Tuning a nanobody against a peptidase M28 domain-containing protein

The target, a peptidase M28 domain-containing protein or one domain of it: MTKTFGTALNCIDGRTQIPVTKWLKRHFGVDYVDLITEPGMDRVLSQATYIELDRIRKNAVISIEAHHSKVIVVVGHYDCAANPVSDEQHFKDIQASVQTVRSWCLPVVVVGLWVDQFSDVYVIC

The starting nanobody, numbered sequentially rather than by an antibody scheme: DVQLVESGGGLVQPGGSLRLSCAASGFTDSIKFMGWFRQAPGKEREFIGAIFRRNGATFYAVSVKGRFTISRDNSKNTLYLQMNSLRPEDTAVYYCAAQEATNIVDPNYYDYWGQGTLVTVSS

Structure prediction before any mutation:
């Protein structure tokens, strides 16, 4: 049987990685999660410089093409040192980040997630 | 017993404004979001925006960004939807809703709904 993968474009913040992995296993039935990280991923993907975006996109392509990942999640979270903005601004950053990732036209669903201070994972787009 | 009662709907001309109210009662701590949806005739319910109960943070659908504002009065347990620059396309039944789940935009994840209030935008 072929094992399945999901892809997380996530902050480096360790408080969020297990909640997101569990969410992907529960909601998409994946066996493994490829983690692609930047400090403040929702800021990075929303504010888009060529250099930062190109490296993240290339890693996402590897996850999709080599591991046949079923889904990409884009993750923002509370108390983010690299994106120290309000929850409302994080929601906007996640929305913009998902649009950026969808513009890469990869053949997978792209979902925007928010992780709060209680480790709850919310779908926002 | 959770109850949501919308009010403030009516007839308004294009370009006008209207404020909807949602009186809420019976909420438990498990309810995390309140939101506004609308349903035009023959269409699916459309997400408008939501507010986190814990901190008041708001989130809006792109289709209404800049025209609609969600606010609340915690002393009255009331949620508001201020609608400005109304268009004929905004004609719909508007619903207040609340959920315990974590999918903010999908109406199927909202557990509690009001009866709806009709907004008609017409000359």
């Amino acid at each position: 049987m072929t094992k399945t993968f999901g892809t997380a474009l996530n902050c480096i913040d360790g408080r969020t990685q297990i909640p997101v992995t569990k969410w992907l296993k529960r909601h998409f039935g994946v066996d493994y999660v490829d983690l692609i990280t930047e400090p403040g991923m929702d800021r990075v993907l929303s504010q888009a410089t060529y250099i930062e975006l190109d490296r993240i996109r290339k890693n996402a392509v590897i996850s999709i093409e080599a591991h046949h990942s079923k889904v990409i999640v884009v993750v923002g979270h509370y108390d983010c040192a690299a994106n120290p903005v309000s929850d409302e601004q994080h929601f906007k950053d996640i929305q913009a980040s998902v649009q950026t990732v969808r513009s890469w036209c990869l053949p997978v669903v792209v979902v925007g997630l928010w992780v709060d201070q209680f480790s709850d994972v919310y779908v926002i787009c | 017993d959770v109850q949501l009662v919308e009010s403030g709907g009516g007839l308004v001309q294009p370009g006008g404004s209207l404020r909807l109210s949602c009186a809420a009662s019976g909420f438990t701590d498990s309810i995390k979001f309140m939101g506004w949806f609308r349903q035009a005739p023959g269409k699916e319910r459309e997400f408008i925006g939501a507010i986190f109960r814990r901190n008041g943070a708001t989130f809006y659908a792109v289709s209404v960004k800049g025209r609609f504002t969600i606010s609340r009065d915690n002393s009255k347990n009331t949620l508001y939807l201020q609608m400005n620059s109304l268009r004929p396309e905004d004609t719909a039944v508007y619903y207040c809703a609340a959920q315990e789940a974590t999918n903010i935009v999908d109406p199927n994840y909202y557990d509690y709904w009001g009866q709806g209030t009709l907004v008609t935008v017409s000359s």

Every structure and binding change described here is a computational prediction, not an experimental observation.

1. Problem: In the nanobody's CDR2 loop, Arg54 rests against target Phe118, while Ala57 grazes target Asp87, Glu88 and Phe91. With the starting design as the reference, what do Arg54Lys and Ala57Val do? Solution: The mutant ranks far worse and is dropped. It has no reliable modelled pose, so contacts cannot show which replacement is responsible.

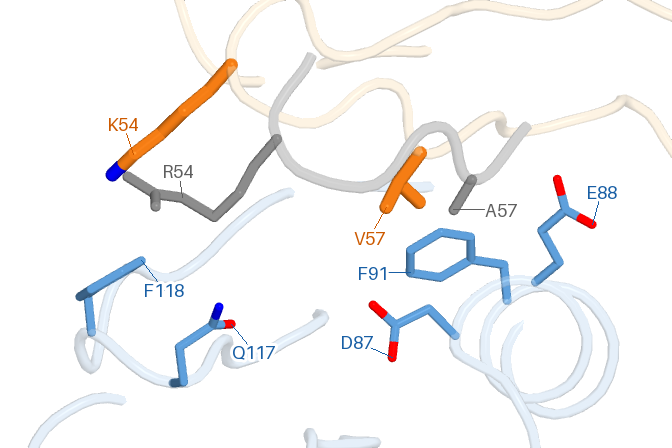
Arg54Lys and Ala57Val near target Asp87, Glu88, Phe91 and Phe118, with old side chains gray, new ones orange and target residues blue. Only one of the repeated predictions is pictured each time, with dashes for its possible hydrogen bonds; a bond that most other predictions lack is treated as absent in the text.

2. Problem: In CDR3, Ile104 hydrogen-bonds backbone to backbone with target Val123 and leans on target Ile124. How does the smaller side chain of Ile104Val fare? Solution: Predicted binding is improved, and this mutant becomes the reference. Val104 keeps the backbone bond and now packs against Val123. Valine has the same strand-friendly branching with one carbon fewer, which may fit this target strand more comfortably.

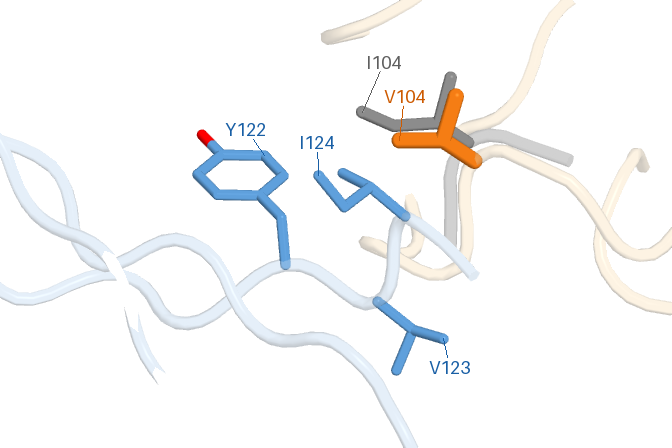
Ile104Val beside target Tyr122, Val123 and Ile124.

3. Problem: Binder Arg53 has no lasting target contact, while Thr58 hydrogen-bonds to target Glu88 through both backbone and side chain. What follows from Arg53Val with Thr58Ala? Solution: The pair is predicted to strengthen binding greatly, and both join Val104 in the reference. Val53 also lacks lasting contact, and Ala58 only brushes target Glu88 and Phe91. Binder Ala57 now settles against target Asp87 and Glu88, and binder Phe33 against Phe91, while binder Lys32 loses its salt bridge to target Asp120. A smaller residue at 58 may seat the loop better on the target helix, though this mutant cannot separate the replacements.

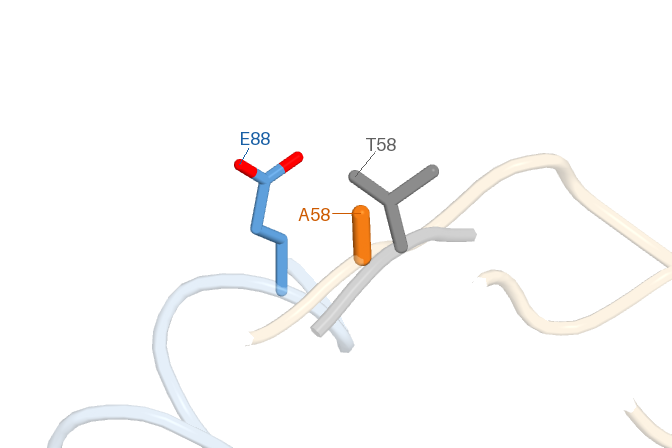
Thr58Ala beside target Glu88.

4. Problem: Binder Ala58 makes only glancing contact with target Glu88 and Phe91. What does the polar amide of Ala58Asn do? Solution: Predicted binding is sharply reduced, so alanine stays. Asn58 touches those residues just as lightly. The Lys32 salt bridge returns, but binder Phe33, Ala57 and Val104 lose their packing against target Phe91, Asp87 and Tyr122, respectively. The extra bulk may shift how the nanobody sits.

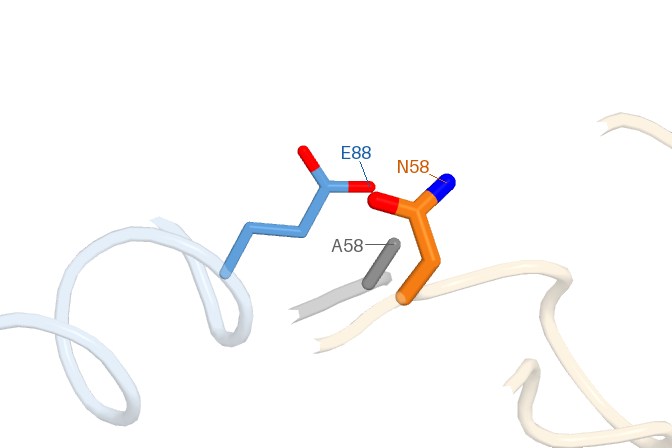
Ala58Asn beside target Glu88.

5. Problem: In CDR3, Val105 lies against target Ile124. How does Val105Ser compare? Solution: It is a much poorer predicted binder, and valine is kept. Ser105 merely skims target Ile124 and Cys125, and binder Phe33 and Val104 slip off target Phe91 and Tyr122. A small polar side chain probably cannot replace valine's hydrophobic contact with isoleucine.

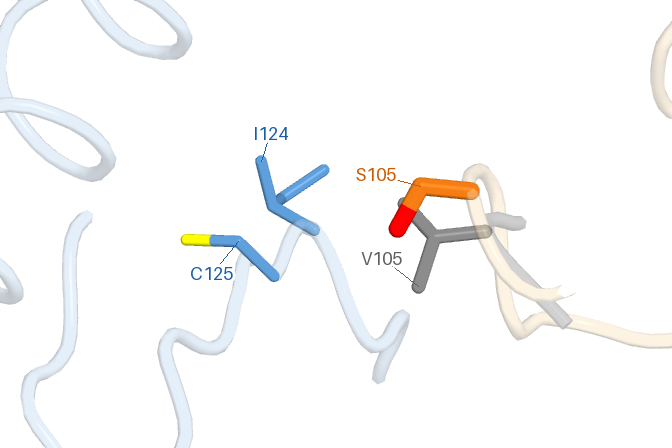
Val105Ser next to target Ile124 and Cys125.

6. Problem: Binder Ala58 sits just within reach of target Glu88 and Phe91. What happens when Ala58His puts a ring there? Solution: The replacement is computed to be highly unfavorable and is discarded. His58 hydrogen-bonds to Glu88 and packs against it, but binder Phe33 and Val104 again lose target Phe91 and Tyr122. The local gain seems to come at the expense of the wider fit.

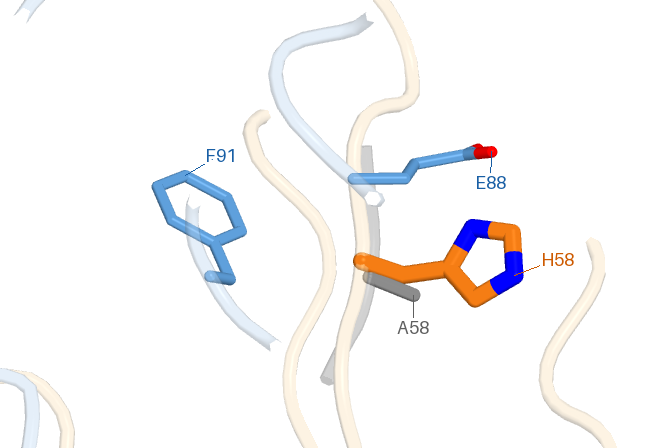
Ala58His with target Glu88 and Phe91.

7. Problem: Binder Asn103 rests on target Val123, while Val104 pairs with that residue's backbone and touches target Tyr122. What is the effect of Asn103Asp with Val104Ile? Solution: The mutant ranks far worse, leaving the reference in place. No dependable pose emerges to explain why. Isoleucine was already the less favored residue at 104, and a negative charge beside hydrophobic Val123 may add to the cost.

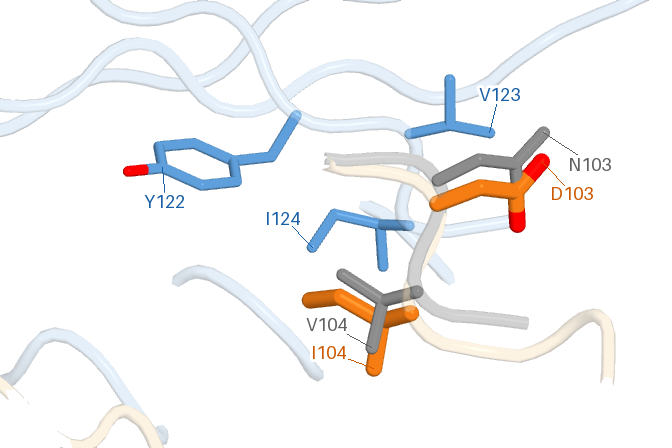
Asn103Asp and Val104Ile along target Tyr122, Val123 and Ile124.

8. Problem: Binder Ala57 nestles against target Asp87, Glu88 and Phe91. Binder Thr102 hydrogen-bonds to the backbones of target Val121 and Val123 and contacts Tyr122. What do Ala57His and Thr102Tyr do together? Solution: They are predicted to weaken binding severely, and neither is kept. The modelled complex is too uncertain to read. Histidine could crowd the helix, and tyrosine could disrupt threonine's bonds to the strand, but neither is tested alone.

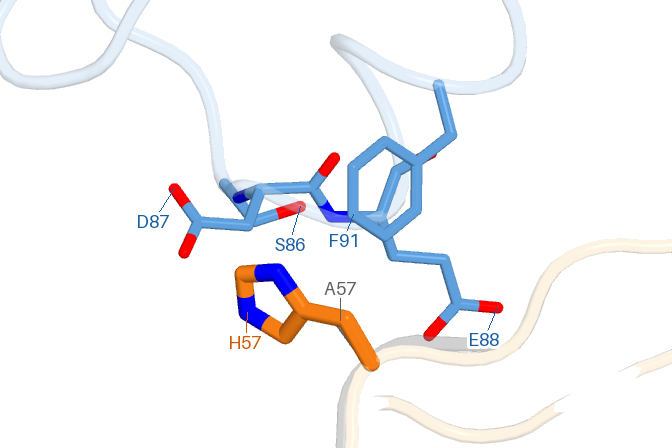
Ala57His, laid onto the reference pose, near target Ser86, Asp87, Glu88 and Phe91.

9. Problem: Binder Ala58 lightly touches target Glu88 and Phe91. What if Ala58Thr restores the original residue while Val53 stays? Solution: Predicted binding falls steeply, so Ala58 remains. Thr58 regains a hydrogen bond to Glu88, but binder Phe33 and Phe59 lose their packing against target Phe91 and Gln95. This isolates position 58: alanine matters in its own right here, probably because it is small.

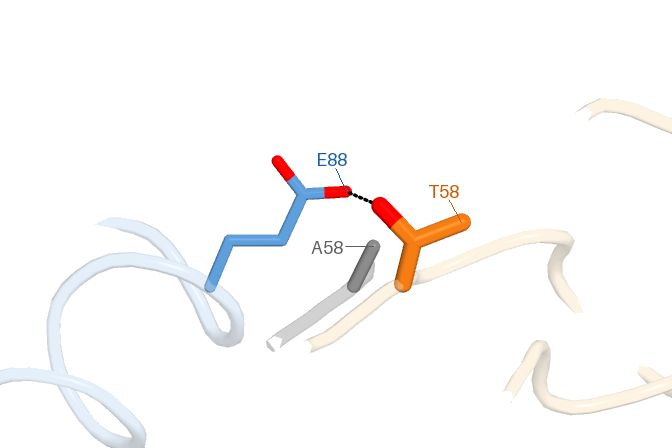
Ala58Thr beside target Glu88.

10. Problem: In CDR2, Phe59 packs against target Phe91, Gln95 and Ile124. What does removing its aromatic ring with Phe59Leu do? Solution: Predicted binding is essentially unchanged, and the reference keeps Phe59. Leucine reaches the same residues, suggesting that hydrophobic bulk is enough. Binder Lys32 trades target Tyr122 for the Asp120 salt bridge, and binder Phe33 and Ala57 lose target Phe91 and Asp87. Those losses alone are therefore unlikely to explain the steep drops in other mutants.

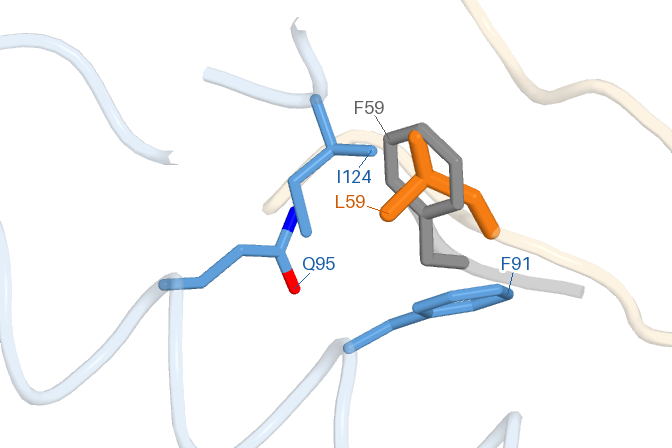
Phe59Leu among target Phe91, Gln95 and Ile124.

11. Problem: Binder Asn103 and Val104 lie along target Val123, with Val104 also touching Tyr122. How does Asn103Phe with Val104Ile fare? Solution: This much poorer predicted binder is set aside. It cannot be placed on the target with confidence, so contacts offer no explanation. The ring may be too bulky for the strand pairing, but the returning isoleucine could share the blame.

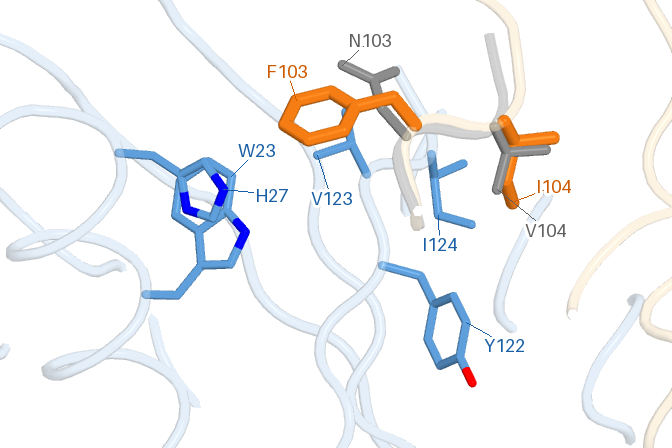
Asn103Phe and Val104Ile near target Trp23, His27, Tyr122, Val123 and Ile124.

12. Problem: In the reference, binder Arg54 forms a salt bridge with target Asp116 and rests on Phe118, while Ala58 grazes target Glu88 and Phe91. What comes of Arg54Lys with Ala58Thr? Solution: The combination ranks far worse and is not adopted. Lys54 keeps the Phe118 contact but loses the salt bridge. Thr58 hydrogen-bonds to Glu88, and binder Phe33, Ala57 and Val104 each lose some packing. Arginine's longer reach may suit Asp116, but Ala58Thr causes a large drop alone, so the cost of lysine is unclear.

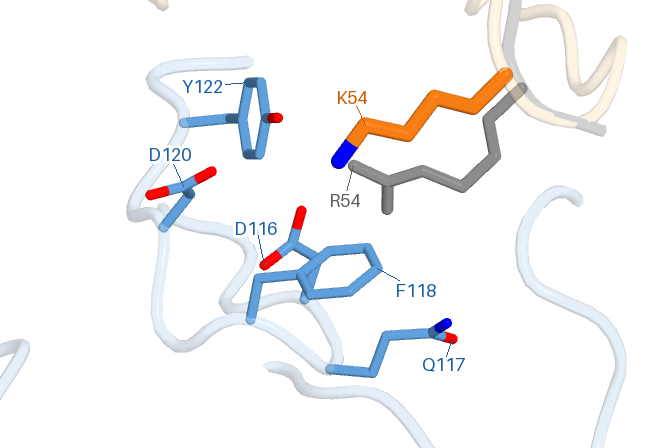
Arg54Lys near target Asp116, Gln117, Phe118, Asp120 and Tyr122.

13. Problem: Binder Ala58 brushes target Glu88 and Phe91, and Asn103 contacts target Val123. What do the larger side chains of Ala58Lys and Asn103Trp bring? Solution: Predicted binding is greatly reduced, and the reference stands. Lys58 forms a salt bridge and a backbone hydrogen bond with Glu88, while Trp103 spreads across target Trp23, His27 and Val123. However, binder Ala57 comes off target Asp87 and Glu88, and binder Phe33 off Phe91. Either replacement may disturb the overall fit more than its new contacts repay.

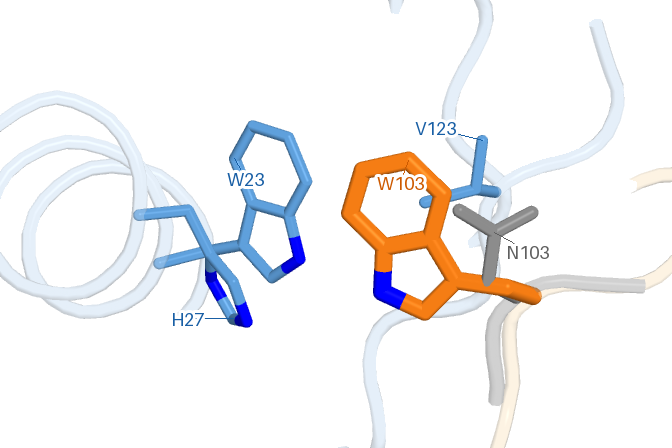
Asn103Trp with target Trp23, His27 and Val123.

14. Problem: Binder Asn103 and Val105 rest on target Val123 and Ile124, respectively. What happens with Asn103Phe and Val105Ser? Solution: The pair is computed to be strongly unfavorable, and neither carries forward. Phe103 packs against target His27 and Val123, but Ser105 hardly reaches Ile124, and binder Lys32, Phe33 and Ala57 each lose some packing. Serine alone is already very costly, so it could account for the result whatever phenylalanine does.

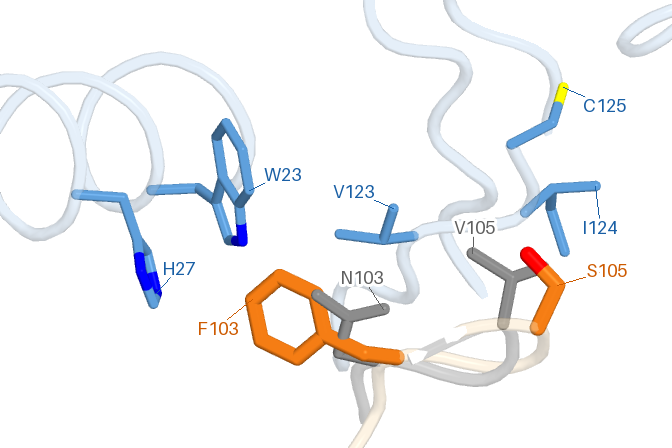
Asn103Phe and Val105Ser near target Trp23, His27, Val123, Ile124 and Cys125.

15. Problem: In CDR1, Lys32 lies against target Tyr122, while binder Arg54 engages target Asp116 and Phe118. How does changing their charges with Lys32Glu and Arg54Ser play out? Solution: The mutant ranks far worse and is rejected. With no trustworthy pose, the reason is tentative. Glutamate may be repelled by target Asp120, and serine cannot form arginine's salt bridge to Asp116.

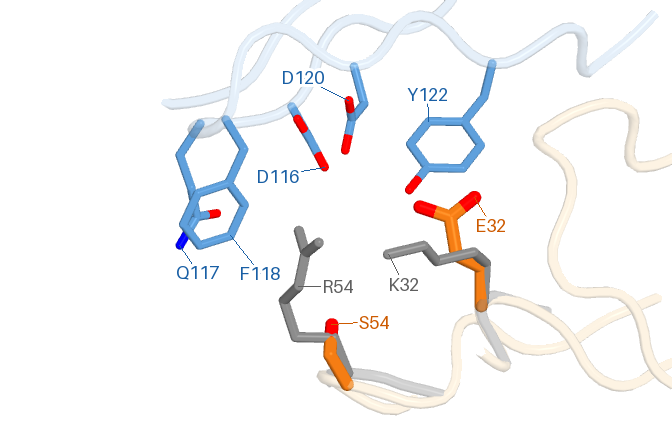
Lys32Glu and Arg54Ser, laid onto the reference pose, near target Asp116, Phe118, Asp120 and Tyr122.

The best design overall is mutant 3, carrying Arg53Val, Thr58Ala and Ile104Val. It ranks far better than the start, and its interface is predicted with moderate confidence.

Its sequence: DVQLVESGGGLVQPGGSLRLSCAASGFTDSIKFMGWFRQAPGKEREFIGAIFVRNGAAFYAVSVKGRFTISRDNSKNTLYLQMNSLRPEDTAVYYCAAQEATNVVDPNYYDYWGQGTLVTVSS

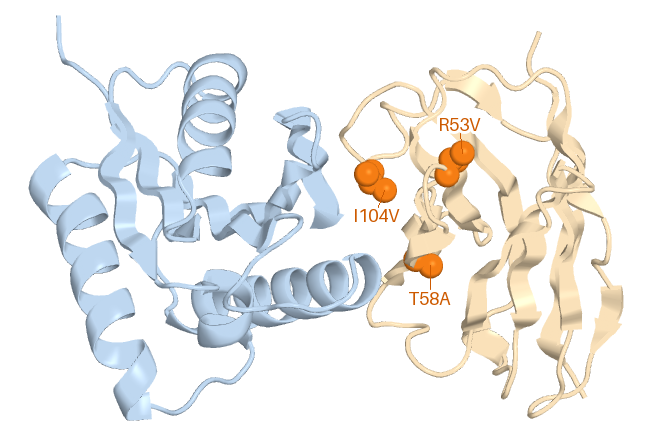
The whole final complex, with the target pale blue, the binder pale orange, and the Arg53Val, Thr58Ala and Ile104Val side chains as orange spheres.

Along the target strand from Val121 to Ile124, the predictions favor backbone pairing through binder Thr102 and Val104. Valine is preferred to isoleucine at 104, and hydrophobic valine to serine at 105. Asn103 is the safest choice, although its alternatives appear only alongside other unfavorable replacements.

At the target helix bearing Asp87, Glu88, Phe91 and Gln95, they favor a small residue at binder position 58, and probably at 57. Position 59 suits a sizeable hydrophobic side chain, either phenylalanine or leucine. Binder Phe33 and Phe52 add aromatic packing, and Asn55 hydrogen-bonds to Asp87, though none is varied. The positive charges of binder Lys32 and Arg54 appear worth keeping near target Asp120 and Asp116, while the contribution of Val53 is unresolved.

Above all, the predictions argue against enlarging position 58 to reach target Glu88. Every mutant that replaces its alanine ranks far worse, even when it gains a hydrogen bond or salt bridge.